Engineer: The target is a DUF3263 domain-containing protein: MNIAEALELERMWWRLLGAKDEAIRERFGLSPVRYYQQLNAIIETPEALALDAQTVNRLRRIRGLKWS

The starting antibody Fv is: VH: EVKLEESGGGLVQPGGSMKLSCVASGFTFATYDMNWVRQSPEKGLEWVAEIGMFASNYGTHYAESVKGRFTISRDDSKSSVYLQMNNLRPEDTGIYYCTRSQYGVMEYWGQGTLVTVSA VL: DIVLTQSPASLAVSLGQRATISCRASESVYADGISYLNWFQQKPGQPPKLLIYSASNLLSGVPARFSGSGSGTDFSLNIHPMEEDDIAMYFCQQGLKYPVTFGGGTKLEIK

Computed backbone of the complex, before any changes:
């Protein structure tokens, strides 16, 4: 899955609420489970952070580092 | 087509235990966070617990009023989320809703199951 | 905990007029370019129904007469024109910090 395209989808999730699973299948040919597996690996890369630090930091927070 | 159906509510005495279930259909269950939210006339809407999706390592969070007494769990193979409630108190009385969420947004709610804790 | 204070507690509005419901957060619900403030409608005997997410985004299938605005700590839900179908309780909710919290609700009626 291309890093920049994945981050673009994650920037757009607010337009896709309720339709994100279908957008994942259409854009990447992936099941939602496979998409999130690849996304978890992508957001740990320096390349992803350099491309869009705001989105990457949001995703890392949601992934299980939510602040209390 | 998205459906959440709660079950397991009823009447219980203070100090008792009860397990709620919620069965989901119409979506990829594994990729959504799941929540329990309760509602009573006295307290209004009160978030109770959340369990994260698989990609968030199934992280759990609880309201302070239920911490140590309630346990949220899920079984993705059954598209189900559960709430084990122990040491129940009268203030736990209410309608318990199962919700799915994504990015902190509770888009779909079940119809609820009534829990009454009364002597 | 982030406390959400709704006002008014009850509101009566004539058909065709504008209804405005306020929600004030005790601390900012803004992070990463997003306001984590959502609006729900609840009719008697039904669960809450999502109307607006992230302050101003209308959920697909919700009538265009609903709109949300605000930032940081001060938010509004607007209904214009008011219709009979809009008689309900309305709640705001924040999803930024644990515990997740709801406003106390606003009862909307026809005048």
């Amino acid at each position: 899955m291309n890093i920049a395209e994945a981050l673009e989808l994650e920037r757009m999730w607010w337009r896709l609420l309720g339709a994100k699973d279908e957008a994942i299948r259409e854009r990447f040919g992936l099941s939602p489970v496979r998409y999130y597996q690849q996304l978890n690996a992508i957001i740990e890369t320096p390349e992803a952070l350099a491309l869009d630090a705001q989105t990457v930091n949001r995703l890392r927070r949601i992934r299980g580092l939510k602040w209390s | 087509e998205v459906k959440l159906e709660e079950s397991g509510g009823g009447l219980v005495q203070p100090g008792g235990s009860m397990k709620l279930s919620c069965v989901a259909s119409g979506f990829t269950f594994a990729t959504y966070d799941m929540n329990w939210v309760r509602q009573s006339p006295e307290k209004g809407l009160e978030w109770v617990a959340e369990i994260g999706m698989f990609a968030s390592n199934y992280g759990t969070h609880y309201a302070e009023s239920v911490k140590g007494r309630f346990t949220i769990s899920r079984d993705d193979s059954k598209s189900s989320v559960y709430l084990q409630m122990n040491n129940l108190r009268p203030e736990d009385t209410g309608i318990y809703y199962c919700t799915r969420s994504q990015y902190g947004v509770m888009e779909y709610w079940g119809q609820g199951t009534l829990v009454t804790v009364s002597a | 905990d982030i406390v959400l204070t709704q006002s008014p507690a009850s509101l009566a509005v004539s058909l065709g007029q504008r209804a405005t419901i306020s929600c004030r957060a005790s601390e900012s619900v803004y992070a990463d370019g997003i306001s984590y403030l959502n609006w729900f409608q609840q009719k008697p005997g039904q669960p809450p129904k999502l109307l607006i997410y992230s302050a101003s985004n209308l959920l697909s299938g919700v009538p265009a007469r609903f709109s949300g605005s605000g930032s940081g700590t001060d938010f509004s839900l607007n209904i214009h024109p008011m219709e009979e179908d809009d008689i309900a309780m309305y709640f705001c909710q924040q999803g930024l910090k644990y515990p997740v919290t709801f406003g106390g609700g606003t009862k909307l009626e026809i005048k």

How does it sit?

Analyst: Every structure and outcome here is a prediction, not an experimental finding. Numbering is sequential along each chain; H: and L: mark the binder's heavy and light chains, and unprefixed residues are the target's.

The site is mostly helical. In CDR-H3, H:Tyr103 hydrogen-bonds to Glu10 and Lys20 and lies against Trp13 and Ile62. H:Thr31 and H:Phe54 cover Val33 and Tyr36. L:Asp32 forms a salt bridge with Arg61, while L:Tyr53 rests on Trp13, Trp14 and Leu17.

Engineer: Judge the candidate with arginine in place of H:Thr28 and phenylalanine in place of L:Tyr53. Does binding drop?

Analyst: Yes, predicted binding drops. The CDR-H1 arginine keeps threonine's contact with Pro32 but brings positive charge near Arg25. The framework phenylalanine keeps the packing but loses a hydrogen bond to the Trp14 backbone. Repulsion may contribute, though neither replacement is isolated.

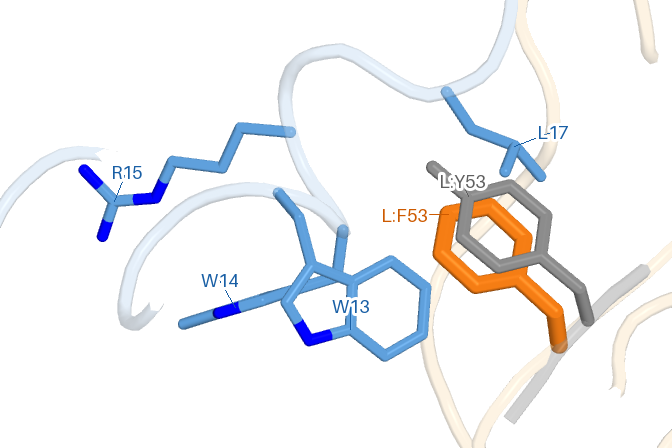
Phenylalanine in place of L:Tyr53 near Trp13, Trp14 and Leu17, with the old side chain gray, the new one orange and target residues blue. Each close-up shows one of several predicted models, with close polar atoms joined by dashes; the text counts only contacts that most of the models share.

Engineer: Any binding penalty from isoleucine in place of L:Leu96?

Analyst: None predicted, and no bonus either. This CDR-L3 position trades a glancing contact with Arg61 for one with Lys66. Leucine stays.

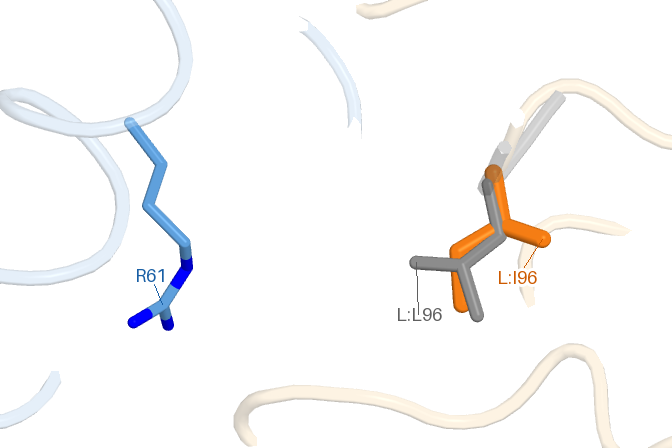
Isoleucine in place of L:Leu96, near Arg61.

Engineer: What would you expect from serine in place of L:Tyr53?

Analyst: Expect stronger binding, probably. Serine gives up the ring's packing and hydrogen bond, only grazing Leu17. However, L:Asn57 now bonds to the Trp14 backbone, and H:Tyr32 meets Asp21. Less bulk may let the Fv settle differently. This becomes the parent sequence.

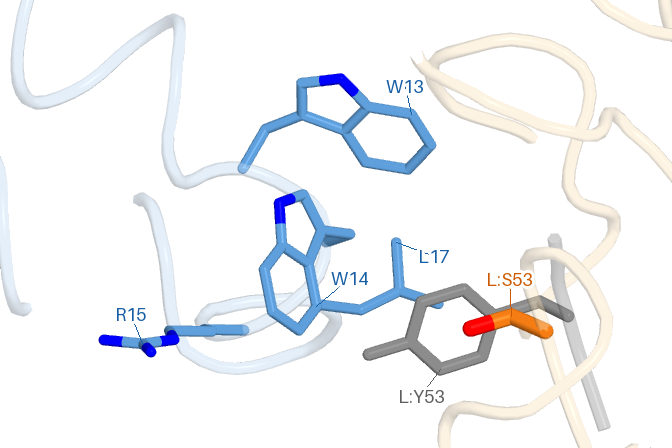
Serine in place of L:Tyr53, near Trp13, Trp14 and Leu17.

Engineer: Is a candidate with lysine in place of H:Ala55 and arginine in place of H:Val105 a stronger binder?

Analyst: No, it's predicted to be far weaker, and its placement is uncertain. In the parent sequence, the H:Ala55 backbone in CDR-H2 bonds to Asn40, and H:Val105 in CDR-H3 touches Trp13 and Leu17. A long, charged side chain may suit that hydrophobic patch poorly, but either replacement could be responsible.

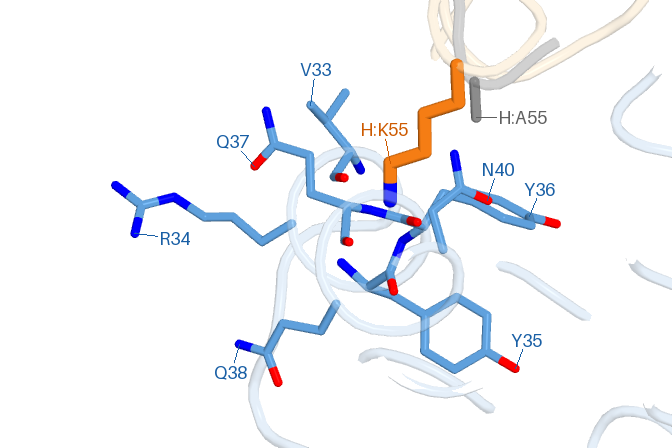
Lysine in place of H:Ala55, laid onto the earlier design's pose near Tyr36, Gln37 and Asn40.

Engineer: What's the likely effect of valine in place of H:Thr31 with phenylalanine in place of L:Tyr98?

Analyst: Likely a gain in binding. In CDR-H1, valine keeps the contacts with Pro32, Val33 and Tyr36 while exchanging a hydroxyl for a methyl, which may suit that largely nonpolar surface. In CDR-L3, tyrosine brushes Ser68, whereas phenylalanine finds no consistent partner. The credit can't be divided, and both join the parent sequence.

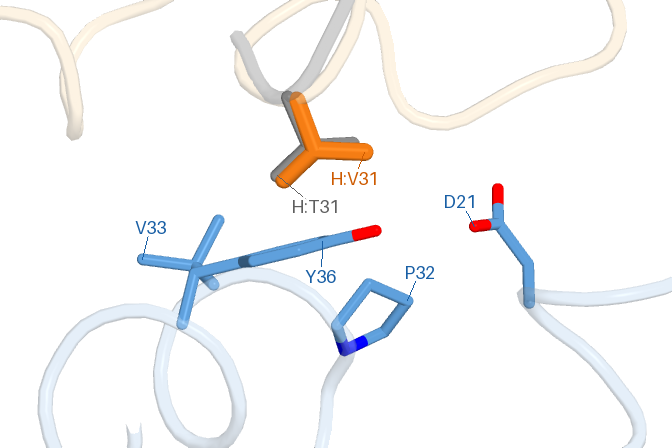
Valine in place of H:Thr31, near Pro32, Val33 and Tyr36.

Engineer: Does alanine in place of L:Ser54 weaken or strengthen binding?

Analyst: Neither; predicted binding is steady. This CDR-L2 serine skims Trp13 and Trp14, and alanine skims only Trp14, so the hydroxyl seems to matter little. Serine stays.

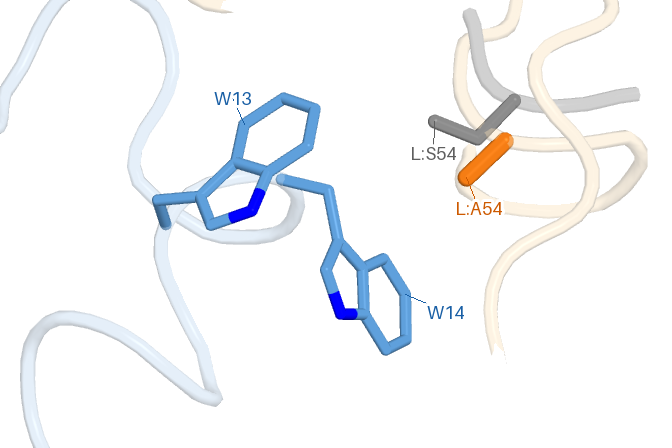
Alanine in place of L:Ser54, near Trp13 and Trp14.

Engineer: Judge phenylalanine in place of L:Ser54. Does binding drop?

Analyst: Yes, it's predicted to drop. The ring presses against both tryptophans, but H:Val105 loses Trp13 and L:Asn57 loses its bond to the Trp14 backbone. Since alanine is tolerated, the extra bulk probably displaces more useful contacts.

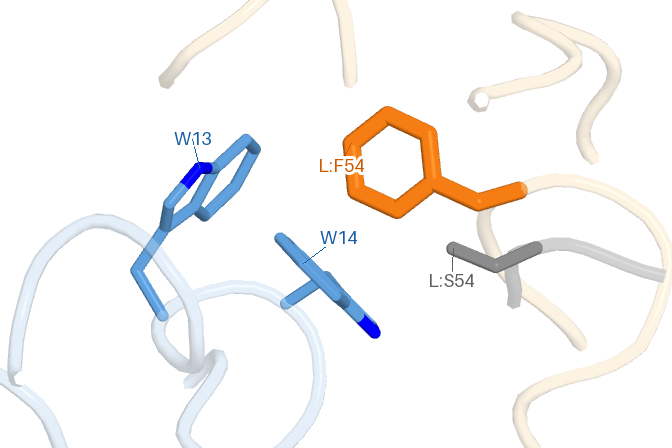
Phenylalanine in place of L:Ser54, near Trp13 and Trp14.

Engineer: Any penalty from aspartate in place of H:Gly59?

Analyst: None expected, and no bonus. This CDR-H2 position loses its faint contact with Trp67, while H:Ser56 picks up a hydrogen bond to the Ile62 backbone. The parent sequence is unchanged.

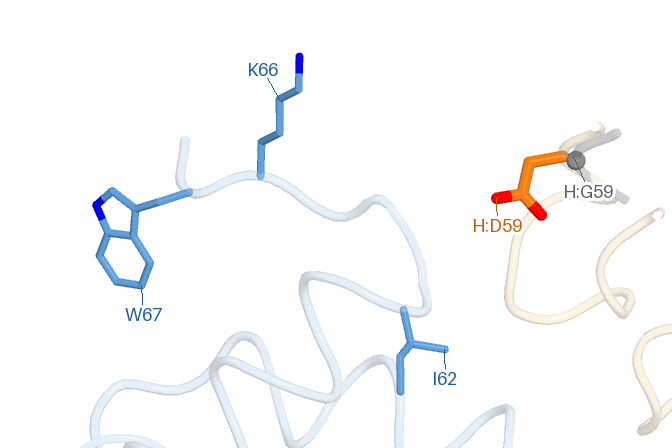
Aspartate in place of H:Gly59, near Ile62, Lys66 and Trp67.

Engineer: What would you expect from glutamine in place of H:Asn57?

Analyst: Expect roughly unchanged binding. The CDR-H2 asparagine only just reaches Trp67, and glutamine holds no lasting contact, so little seems at stake. Asparagine stays.

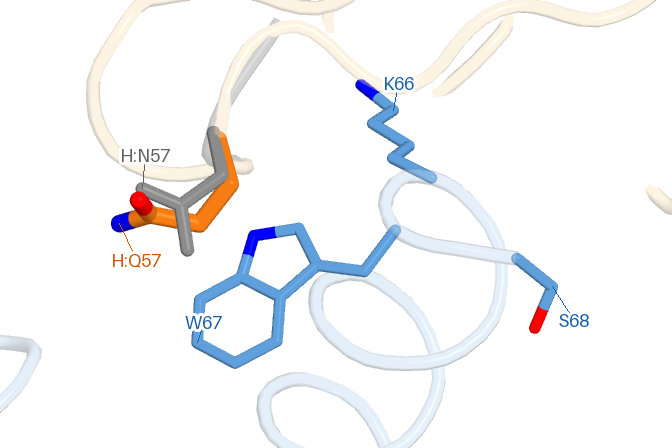
Glutamine in place of H:Asn57, near Lys66, Trp67 and Ser68.

Engineer: Does tyrosine in place of H:Phe54 make a stronger binder?

Analyst: No, a weaker one, as modelled. The CDR-H2 phenylalanine nestles against Val33, Tyr36 and Gln37, while tyrosine merely grazes Gln37. Elsewhere, contacts form with Arg58, Leu59 and Arg61, but others to Trp13, Leu17 and Gln54 disappear. The added hydroxyl may fit poorly and shift the interface.

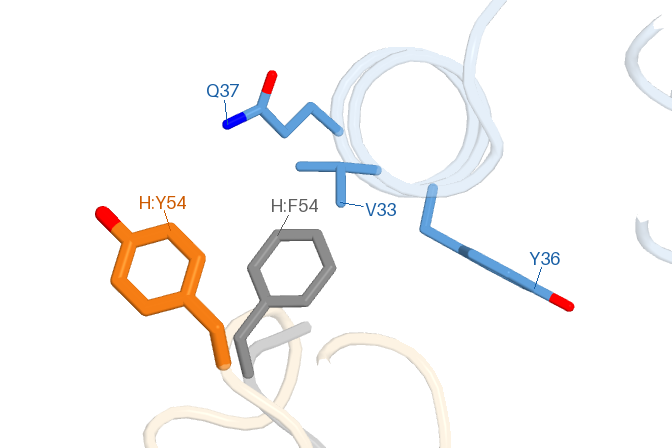
Tyrosine in place of H:Phe54, near Val33, Tyr36 and Gln37.

Engineer: What's the likely effect of methionine in place of H:Tyr58 with serine in place of L:Asp32?

Analyst: Likely a large loss, with no reliable docking arrangement. H:Tyr58 in CDR-H2 only brushes Trp67, but L:Asp32 in CDR-L1 pairs with Arg61, lies against Arg58 and bonds to Gln54 through its own backbone. Removing an acid beside two arginines is a plausible cause, though methionine may contribute.

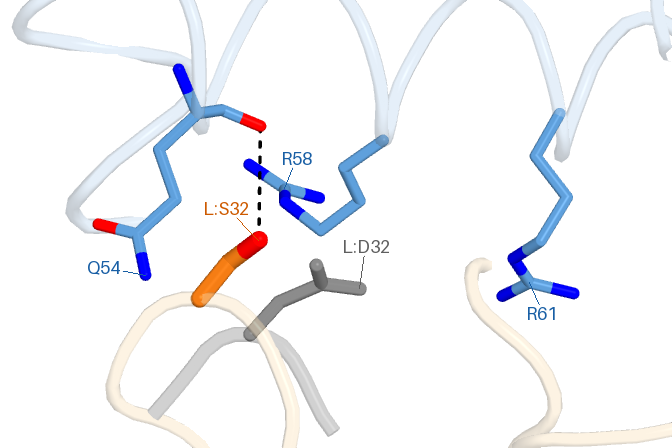
Serine in place of L:Asp32, near Gln54, Arg58 and Arg61.

Engineer: Does aspartate in place of H:Asn57 weaken or strengthen binding?

Analyst: Neither, by prediction. Like glutamine, aspartate loses the light touch on Trp67. H:Glu107 gains a hydrogen bond to the Gly18 backbone without evident benefit, and the replacement isn't kept.

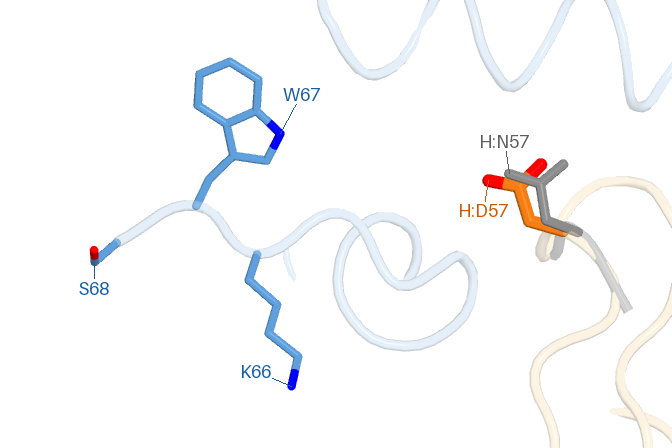
Aspartate in place of H:Asn57, near Lys66, Trp67 and Ser68.

Engineer: Judge tryptophan in place of H:Tyr103. Does binding drop?

Analyst: Yes, computed binding drops sharply. Tryptophan still lies against Trp13 and Ile62 but loses the hydrogen bonds to Glu10 and Lys20. New bonds from H:Glu107 to the Gly18 backbone and L:Tyr36 to Arg61 don't compensate. Tyrosine's hydroxyl and size probably both suit this partly polar spot.

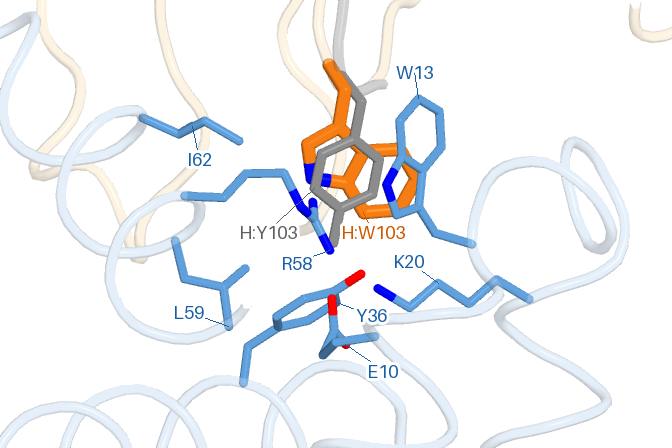
Tryptophan in place of H:Tyr103, near Glu10, Trp13, Lys20 and Ile62.

Engineer: Any penalty from arginine in place of H:Glu107?

Analyst: Yes, a predicted penalty. The CDR-H3 glutamate rests against Leu17, whereas arginine bonds to that residue's backbone. Lost packing or reversed charge may matter, but the contacts don't settle it.

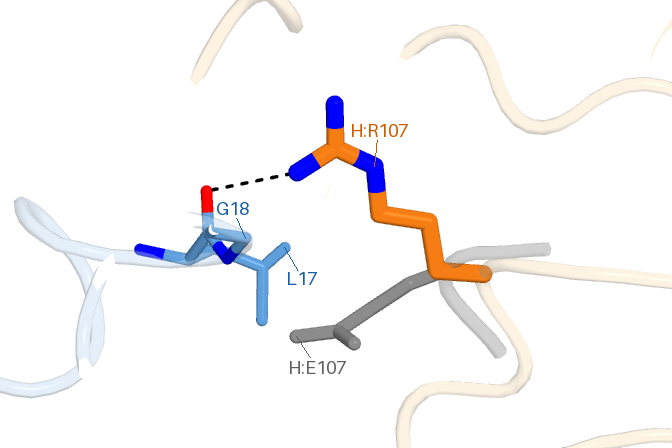
Arginine in place of H:Glu107, near Leu17 and Gly18.

Engineer: What would you expect from tryptophan in place of H:Ala30?

Analyst: Expect much weaker binding. This CDR-H1 alanine hardly reaches Val33, while tryptophan makes fuller contact with it. That doesn't explain the loss, though the loop may accommodate a large ring poorly.

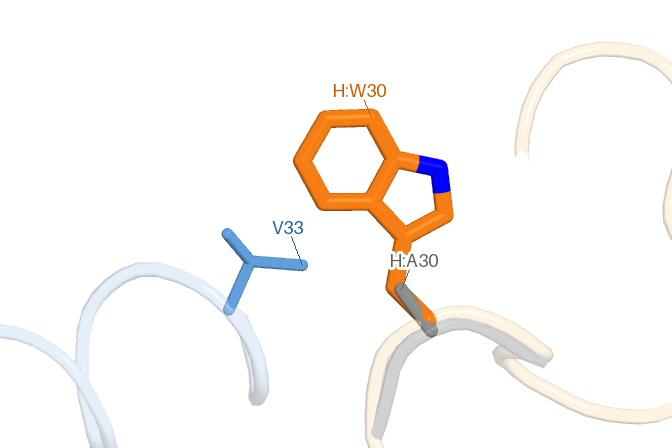
Tryptophan in place of H:Ala30, near Val33.

Engineer: Is the candidate with phenylalanine in place of H:Ser56 a stronger binder?

Analyst: Yes, it's predicted to be far stronger. In the parent sequence, this CDR-H2 serine only skims Ile62, Arg63 and Trp67. Phenylalanine settles against Ile62, Arg63 and Lys66, plausibly covering their hydrocarbon portions. H:Tyr103 gains packing with Glu10 and L:Ile34 with Arg58, and L:Tyr36 bonds to Arg61. In exchange, H:Tyr103 loses Lys20, H:Val105 loses Leu17 and L:Asp32 loses Gln54. The replacement is kept.

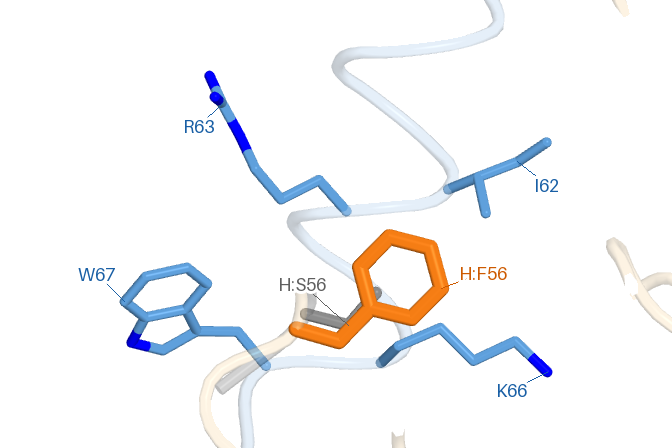
Phenylalanine in place of H:Ser56, near Ile62, Arg63, Lys66 and Trp67.

Engineer: Which design is best overall?

Analyst: The one carrying L:Ser53, H:Val31, L:Phe98 and H:Phe56, with a confidently modelled interface and far better predicted binding than the start: VH: EVKLEESGGGLVQPGGSMKLSCVASGFTFAVYDMNWVRQSPEKGLEWVAEIGMFAFNYGTHYAESVKGRFTISRDDSKSSVYLQMNNLRPEDTGIYYCTRSQYGVMEYWGQGTLVTVSA VL: DIVLTQSPASLAVSLGQRATISCRASESVYADGISYLNWFQQKPGQPPKLLISSASNLLSGVPARFSGSGSGTDFSLNIHPMEEDDIAMYFCQQGLKFPVTFGGGTKLEIK

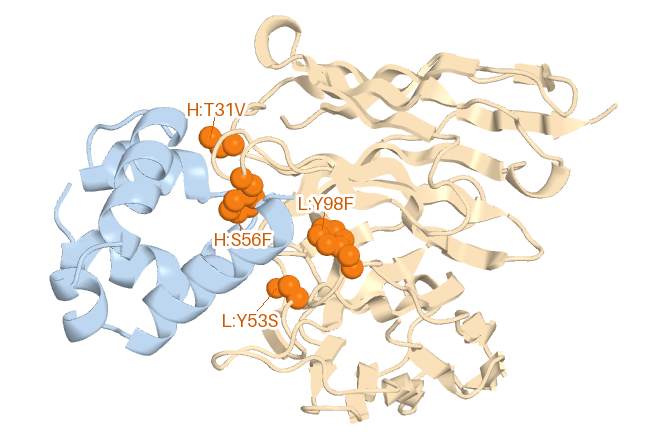
The whole final complex, with the target pale blue, the binder pale orange and side chains that differ from the start as orange spheres.

Engineer: What does this target want from a binder?

Analyst: The predictions favor nonpolar side chains on two patches: H:Val31 and H:Phe54 over Val33 and Tyr36, and H:Phe56 against Ile62, Arg63 and Lys66. They favor keeping H:Tyr103, which combines ring packing with a hydrogen bond to Glu10. Acids meet the target's basic residues in the final model, with L:Asp32 at Arg61 and both H:Asp33 and H:Glu50 at Lys66. Beside Trp13 and Trp14, small residues such as L:Ser53 and L:Ser54 are preferred.

They disfavor large rings in place of H:Ala30 or L:Ser54, tyrosine in place of H:Phe54, tryptophan in place of H:Tyr103 and arginine in place of H:Glu107. Other added positive charges and the removal of L:Asp32 also look risky, though that evidence comes only from paired replacements.